How does a binder grip a surface that offers so little to hold? The site considered here is mostly helical, with small alanines and greasy leucines lying among glutamate, lysine and glutamine. Nonpolar patches generally call for a close fit, while polar groups need partners if they are to give up their water.

The target is an AlpA family phage regulatory protein from Pseudomonadota: MVSPLLRRPKVQSASGLSRSTLYLRISQGLWTKPVSLGGRSVAWPESEIMALNAARIAGLPNDEVRLLVKQLEAARSQIAKGVSSNEKAKL

The binder is a nanobody of 118 residues, which starts as: QVQLVESGGGLVQPGGSLRLSCAASGFTFSNYAMNWYRQVPGQGLEWVTSILPSGYTIYADSVKGRFTVSRDNPKSTVSLQMNSLKPEDTGVYYCMAVGSGPNGEEHWGQGTQVTVSS

Predicted starting complex, target first:
């Protein structure tokens, strides 16, 4: 199941964040960086938005939110494990 | 030196249950957030659940209410109880650890196969 990619306006609507607050949170490590769609277009996986919303609703301290952000971004960096999202022999 | 070893995978019927374990060594386990990811056939790597050092848990919508993550800091283990399993849960399940701080390191296990089939 592939998570939908949401553009910034949908992320703002889903999170309740202003544009400036969203990018401030990104700079502080409190929100994941967008993925490129090519050119100047960016988006976020919906699953990440839901996880970050849940963490805020639960009142997690910023240090734990930063941990969550690192975990969510690590999933995107699958090449570092040597078992990329490309077709694998071991299924 | 750092090692994460998953276990408990196998073949199970739809509606069945499995419990996965991940044994950690070579780092201060209680300072790390622990995660489960899965590689579903024909799809990329999918985040399943996280459990933070405080014990706070977060689940993907597709597994909420069916899966329960827990950690045992003295034993340096994290577990994933998987109930009401579906064929869509089939995949290789990976344990992943990430530390806090600006240089947070990530460590991945080798994975354990879960197959849900009649």
């Amino acid at each position: 199941m592939v998570s939908p990619l949401l553009r910034r306006p949908k992320v703002q609507s889903a999170s309740g964040l202003s544009r400036s607050t969203l990018y401030l949170r990104i700079s502080q490590g409190l929100w994941t960086k967008p993925v490129s769609l090519g050119g100047r277009s960016v988006a976020w996986p919906e699953s990440e938005i839901m996880a970050l919303n849940a963490a805020r609703i639960a009142g997690l301290p910023n240090d734990e939110v930063r941990l969550l952000v690192k975990q969510l971004e690590a999933a995107r960096s699958q090449i570092a494990k040597g078992v990329s999202s490309n077709e694998k022999a071991k299924l | 030196q750092v090692q994460l070893v998953e276990s408990g995978g196998g073949l199970v019927q739809p509606g069945g249950s499995l419990r996965l374990s991940c044994a950690a060594s070579g780092f201060t386990f209680s300072n790390y957030a622990m995660n489960w990811y899965r590689q579903v056939p024909g799809q990329g790597l999918e985040w399943v659940t996280s459990i933070l050092p405080s014990g706070y848990t977060i689940y993907a919508d597709s597994v909420k209410g069916r899966f329960t993550v827990s950690r045992d800091n003295p034993k340096s283990t994290v577990s994933l109880q998987m109930n009401s399993l579906k064929p869509e849960d089939t995949g290789v399940y990976y344990c992943m650890a990430v530390g806090s701080g600006p240089n947070g390191e990530e460590h991945w296990g080798q994975g354990t196969q879960v197959t849900v089939s009649s």

All structures and binding outcomes here come from prediction, and none has been measured. Nanobody residues are numbered sequentially along the chain, without an antibody numbering scheme. Swaps are always in the binder, and each mutant is compared with the current lead, the best design so far.

The first mutant, P53K/Y56W in CDR2, ranks about level with the starting design. It replaces a rigid proline with a flexible cation and enlarges an aromatic ring. Neither sequence can be placed reliably on the target, so there are no contacts to interpret, and the starting design remains the lead.

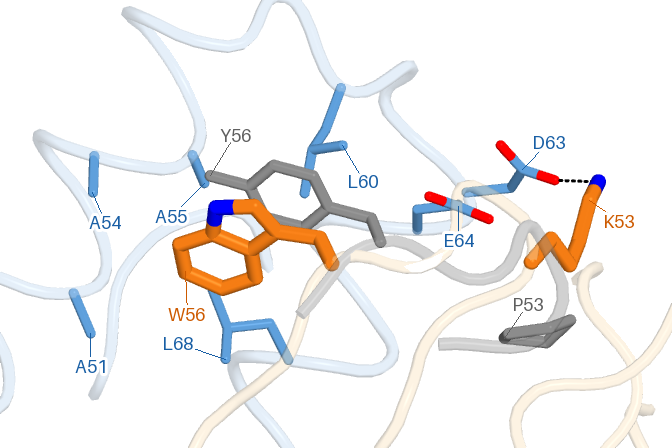
P53K/Y56W near target A54, A55, L60 and E64, with old side chains in gray, new ones in orange and target residues in blue. In every panel, a dashed line is a polar contact in that particular model; the text goes by what most predictions agree on, which may be fewer bonds.

V98L/G101R, in CDR3, is strongly favored by the calculation. A defined binding mode now emerges, in which binder L98 lies against target K70 and Q71 and the backbone of R101 forms a hydrogen bond with K70. Leucine reaches farther than valine and may suit the hydrocarbon stems of those polar residues, although the paired swaps cannot be credited separately. This mutant becomes the current lead.

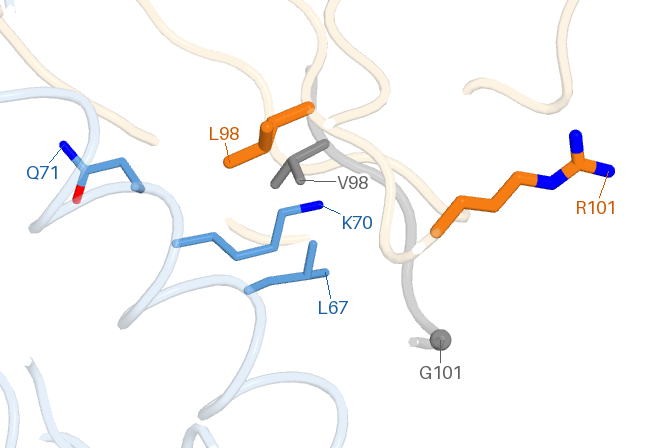
V98L/G101R with target L67, K70 and Q71.

A33I/L52M/P53V/S100E, spanning all three CDRs, ranks far worse. In the lead, binder L52 rests on target E64 and P53 on E64 and L67, while A33 and S100 only graze L67 or K70. The mutant has no dependable placement. Added bulk, loss of the proline's rigidity or the new charge could each be responsible.

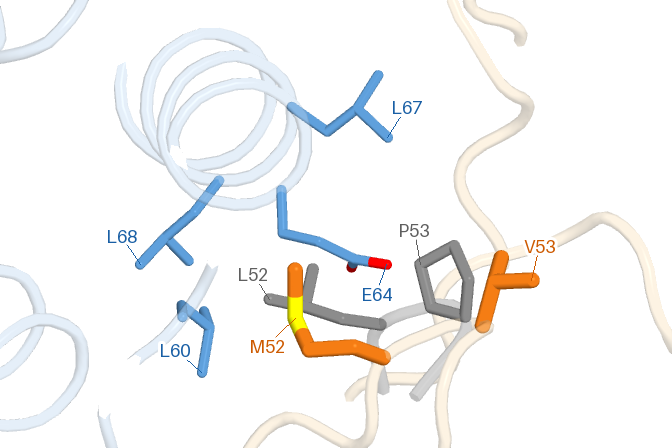
L52M/P53V beside target L60, E64, L67 and L68.

L98E alone is predicted to be severely damaging. A glutamate near target K70 might look like a salt bridge in waiting, but the leucine's contacts with K70 and Q71 give way to an uncertain binding mode. The likely lesson is that a lysine can be more useful for its carbon chain than for its charge.

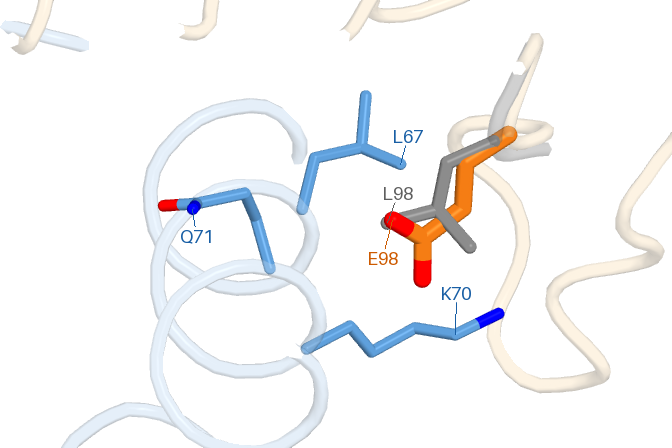
L98E laid onto the lead's pose, with target L67, K70 and Q71.

Next door in CDR3, G99Y ranks much worse. The glycine's backbone hydrogen bonds to target K70, whereas the tyrosine merely brushes L67 and K70. The nanobody shifts: its Y37 gains a hydrogen bond to Q71 and L98 meets L67, but S50 and L98 stop pressing against Q71. A large ring probably keeps the backbone from approaching the lysine as glycine allows.

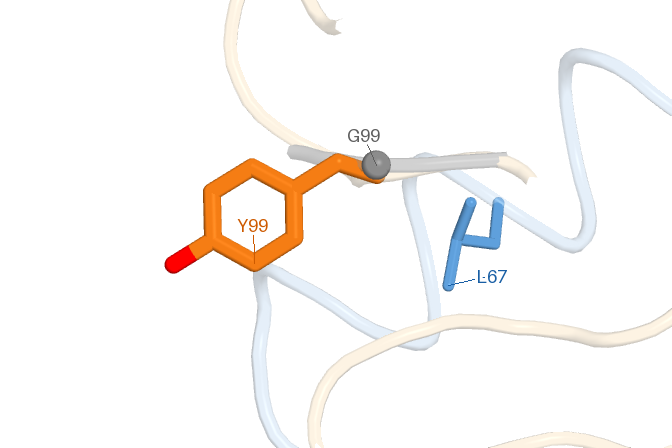
G99Y near target L67, with the old binder laid onto the new pose.

The calculation disfavors Y56F/L98Y/S100V/R101S. In a shifted pose, F56 in CDR2 trades the tyrosine's contact with target A58 for A54 and A55, keeping L60. In CDR3, V100 settles against L67, but Y98 keeps only K70 and the backbone hydrogen bonds from positions 99 and 101 to K70 disappear. Those losses may outweigh the new packing, though no single swap can be blamed.

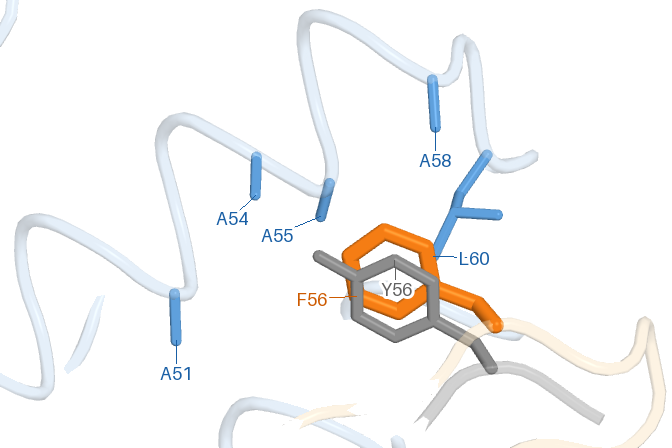
Y56F among target A51, A54, A55, A58 and L60.

For L52W/P53S/I58P/G99D, the prediction is heavy damage. The lead uses binder L52 and P53 to cover target E64 and L67, I58 to reach L68, and G99 to bond with K70. The mutant cannot be positioned with any certainty. Moving a proline within CDR2 and replacing a CDR3 glycine could disturb the shape of both loops.

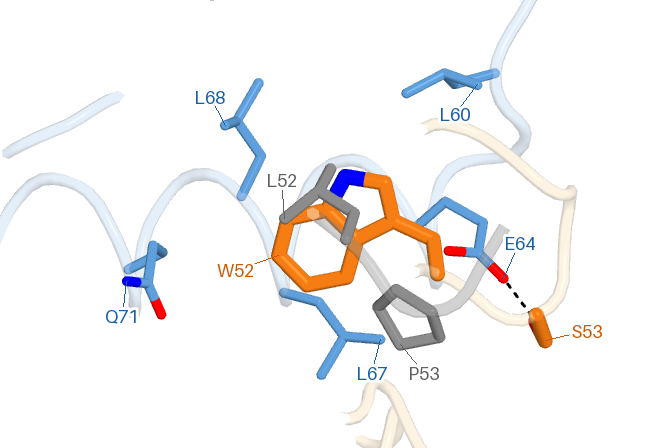
L52W/P53S with target E64, L67, L68 and Q71.

Y56I is strongly disfavored. The tyrosine spans target A58 and L60, but isoleucine holds only L60. As the pose moves, binder N35 gains a hydrogen bond to Q71 and L98 reaches L67, while framework W47 loses Q71. Being hydrophobic seems insufficient at position 56, where a short, branched side chain covers less of the patch than a flat ring.

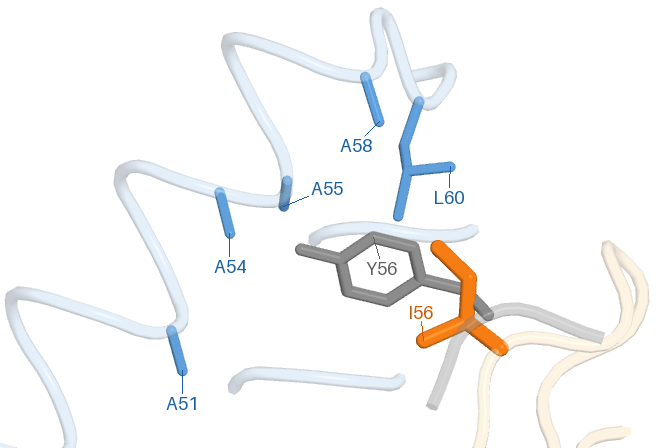
Y56I facing target A54, A55, A58 and L60.

L52N/G104S also ranks far below the current lead. Binder L52 lies on target E64, and G104 in CDR3 has only a glancing contact with K70. With both replaced, no reliable complex is predicted. Asparagine may be too polar for this spot, or the loop may need its glycine.

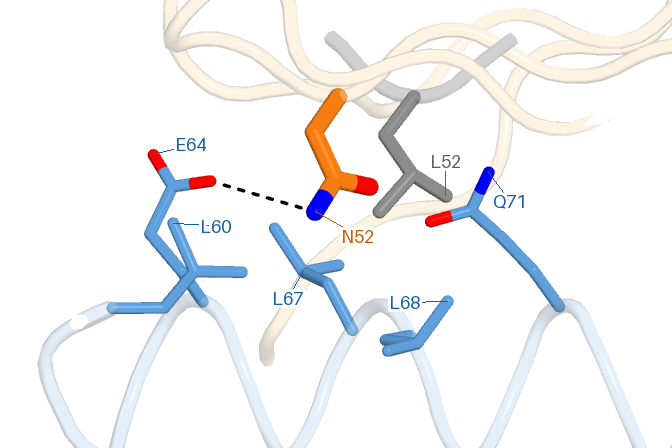
L52N near target L60, E64, L67 and L68.

L52Y is predicted to be tolerated, with essentially no change in rank. The ring lies on target L67 and L68 in place of the leucine's E64. The pose adjusts so that binder W108 meets K88, while W47 loses A75, S50 its packing against Q71, and I58 its hold on L68. Gains and losses appear to cancel, and the lead keeps its leucine.

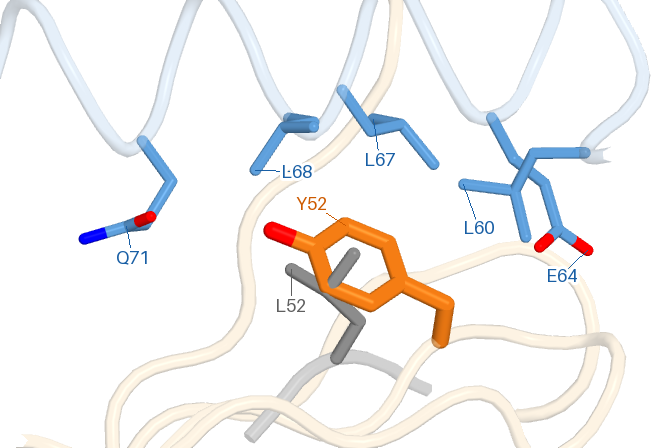
L52Y with target E64, L67, L68 and Q71.

N35D/L52H/L98S/S100F ranks much worse. It puts a charge on a CDR1 residue that skims target Q71, makes polar the leucines that cover E64, K70 and Q71, and adds a ring at the lightly engaged position 100. The binding mode becomes indeterminate, plausibly because so much nonpolar contact is given up at once.

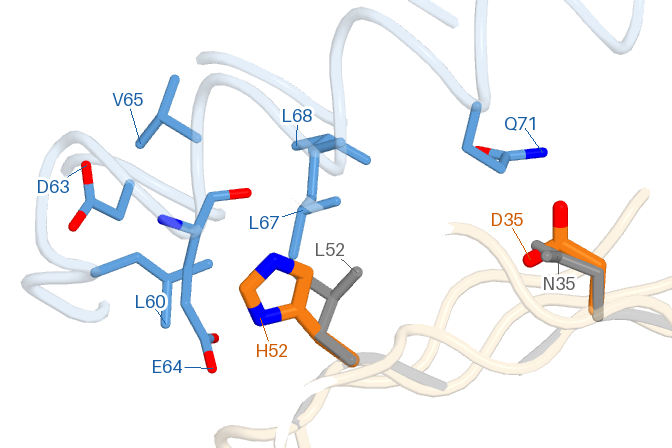
N35D/L52H laid onto the lead's pose, near target E64, L67, L68 and Q71.

The calculation strongly disfavors S50N/L52A/L98F/S100D. In the lead, S50 in CDR2 both touches and hydrogen bonds to target Q71, which L98 also contacts. The mutant enlarges both, trims L52 where it meets E64, and places an acid at position 100. Crowding around Q71 is one possibility, but without a trustworthy structure the cause stays open.

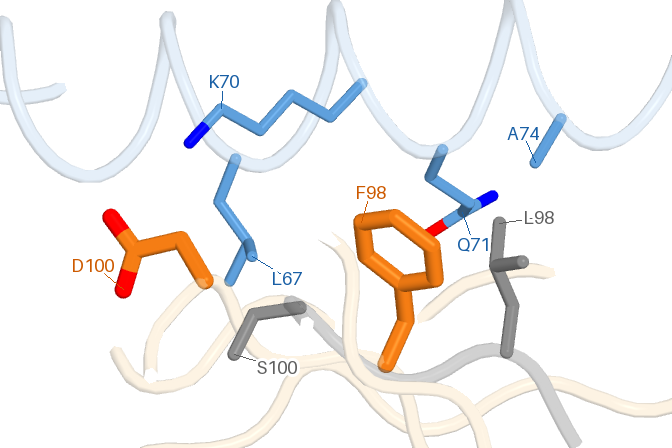
L98F/S100D beside target L67, K70, Q71 and A74.

L98R is predicted to be highly damaging. Arginine still lies along target K70, and both it and binder Y37 gain hydrogen bonds to Q71, so the contacts alone do not explain the drop. The cost may come from holding a charge beside the lysine while giving up leucine's packing on Q71. Since glutamate also fares badly, position 98 appears to prefer an uncharged side chain.

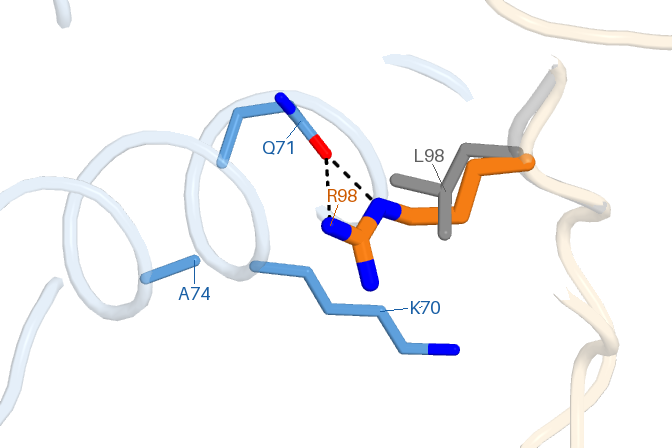
L98R with target K70, Q71 and A74, the old binder laid onto the new pose.

Y56F, now on its own, is predicted to be advantageous. Phenylalanine keeps target A58 and L60 and adds A54 and A55. Elsewhere, binder Y37 picks up Q78 and L52 lets go of E64. Removing the hydroxyl probably lets the ring settle onto the alanines, whose methyl groups offer no hydrogen bond partner. The swap joins the current lead, showing that a useful change can be hidden within a disfavored combination.

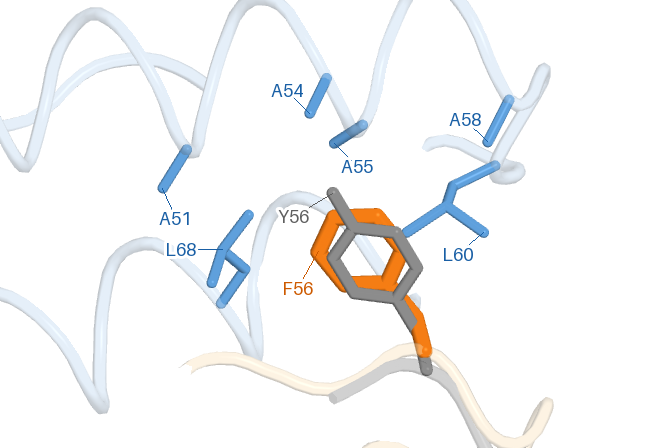
Y56F against target A54, A55, A58 and L60.

N31D/T57S/S100P/R101S ranks better still. D31 in CDR1 grazes target L67 as the asparagine did, and position 57 in CDR2 remains without a steady contact. P100 touches L67 more lightly than the serine and skims K70. S101 preserves the backbone hydrogen bond to K70, which evidently does not require arginine. Binder L52 now engages E64 and L67, while Y37 loses Q78. Proline may steady CDR3, and dropping arginine may ease repulsion from K70, but neither effect is isolated. All four swaps are carried forward.

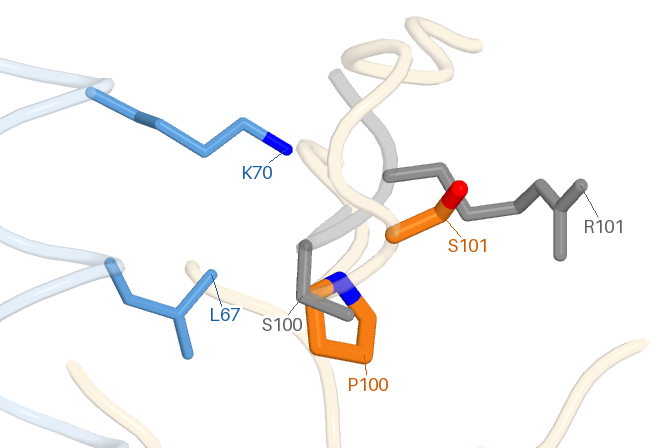
S100P/R101S next to target L67 and K70.

A33W/F56V is strongly disfavored by the calculation. It puts a bulky ring where CDR1 just reaches target L67 and removes the ring that covers A54, A55, A58 and L60. No clear binding mode survives. The result agrees with the poor showing of isoleucine at 56, although the tryptophan could do harm of its own.

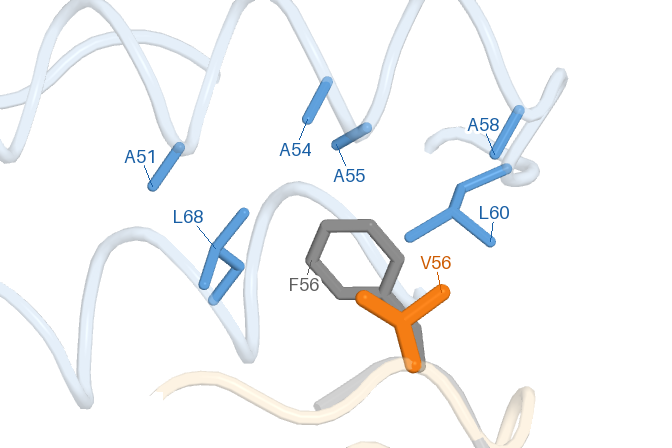
F56V laid onto the lead's pose, with target A54, A55, A58 and L60.

L98A/S101Y ranks worse. Alanine only brushes target L67 and Q71, giving up the leucine's fuller contact with K70 and Q71. Y101 leans on K70, but the backbone hydrogen bonds from positions 99 and 101 are gone. New contacts from binder A33 to Q71 and I58 to L68 apparently do not make up for the looser hold of CDR3.

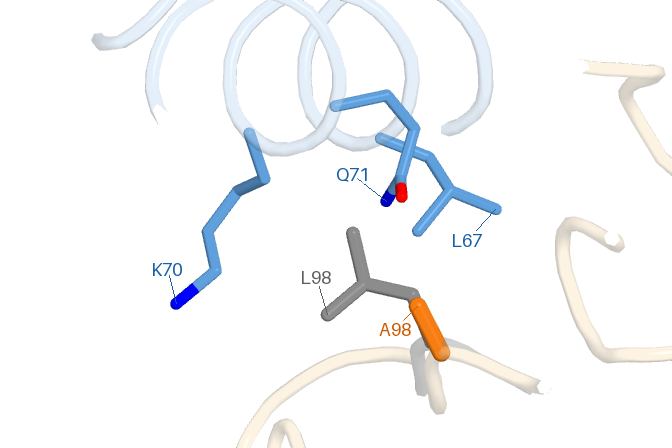
L98A near target L67, K70 and Q71.

S50R/P53I/S54K/I58V, all in CDR2, is predicted to be very damaging. In the lead, binder S54 hydrogen bonds to target E64 through both backbone and side chain, P53 lies on E64 and L67, and S50 and I58 make only light contacts. The mutant has no settled position on the target. Lysine could in principle pair with E64, but it may not reproduce the serine's compact geometry, and the other swaps may contribute.

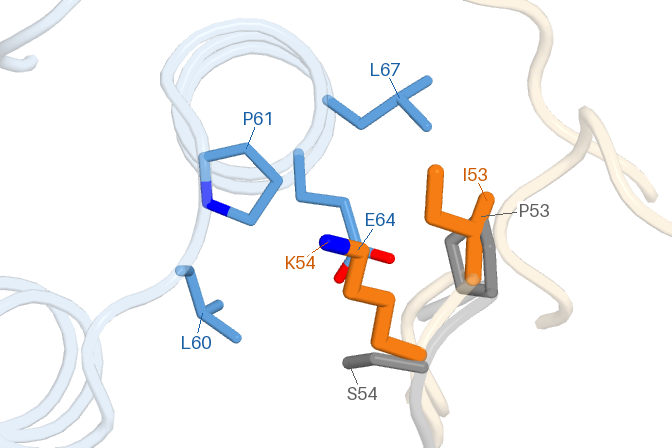
P53I/S54K laid onto the lead's pose, near target L60, P61, E64 and L67.

The best design overall is therefore the lead carrying N31D/Y56F/T57S/V98L/S100P/G101S relative to the start. It ranks far better than the starting nanobody, and its interface is predicted with confidence.

Its sequence is: QVQLVESGGGLVQPGGSLRLSCAASGFTFSDYAMNWYRQVPGQGLEWVTSILPSGFSIYADSVKGRFTVSRDNPKSTVSLQMNSLKPEDTGVYYCMALGPSPNGEEHWGQGTQVTVSS

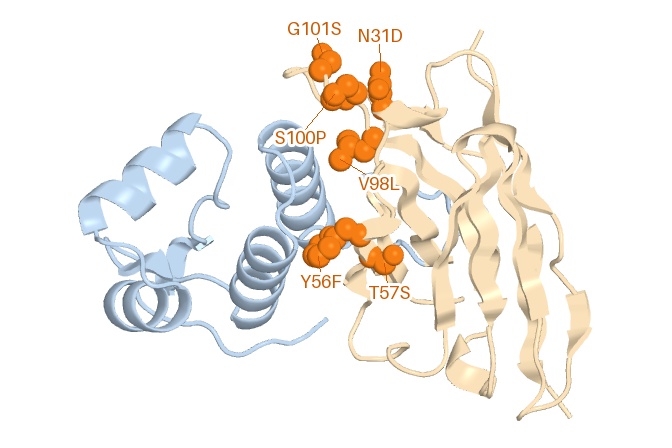
The final complex, with the target in pale blue, the binder in pale orange and side chains that differ from the start as orange spheres.

For this target, the predictions favor nonpolar coverage backed by compact hydrogen bonds. In CDR2, they favor phenylalanine at 56 over the target's A54, A55, A58 and L60. Binder L52 and P53 cover E64 and L67, with L52 also reaching L68 and tyrosine tolerated there in an earlier lead. S54 supplies hydrogen bonds to E64, although it and P53 are never varied alone.

In CDR3, the predictions favor leucine at 98 against target K70 and Q71, glycine at 99, and a loop that presents the backbone of 99 and 101 to K70, for which serine at 101 is enough. Binder N35 on Q71 and framework W47 on A75 complete the modelled interface. The changes to avoid are either charge at 98, a bulky ring at 99 and a branched aliphatic side chain at 56. Combinations that replace several contact residues at once also tend to rank much worse.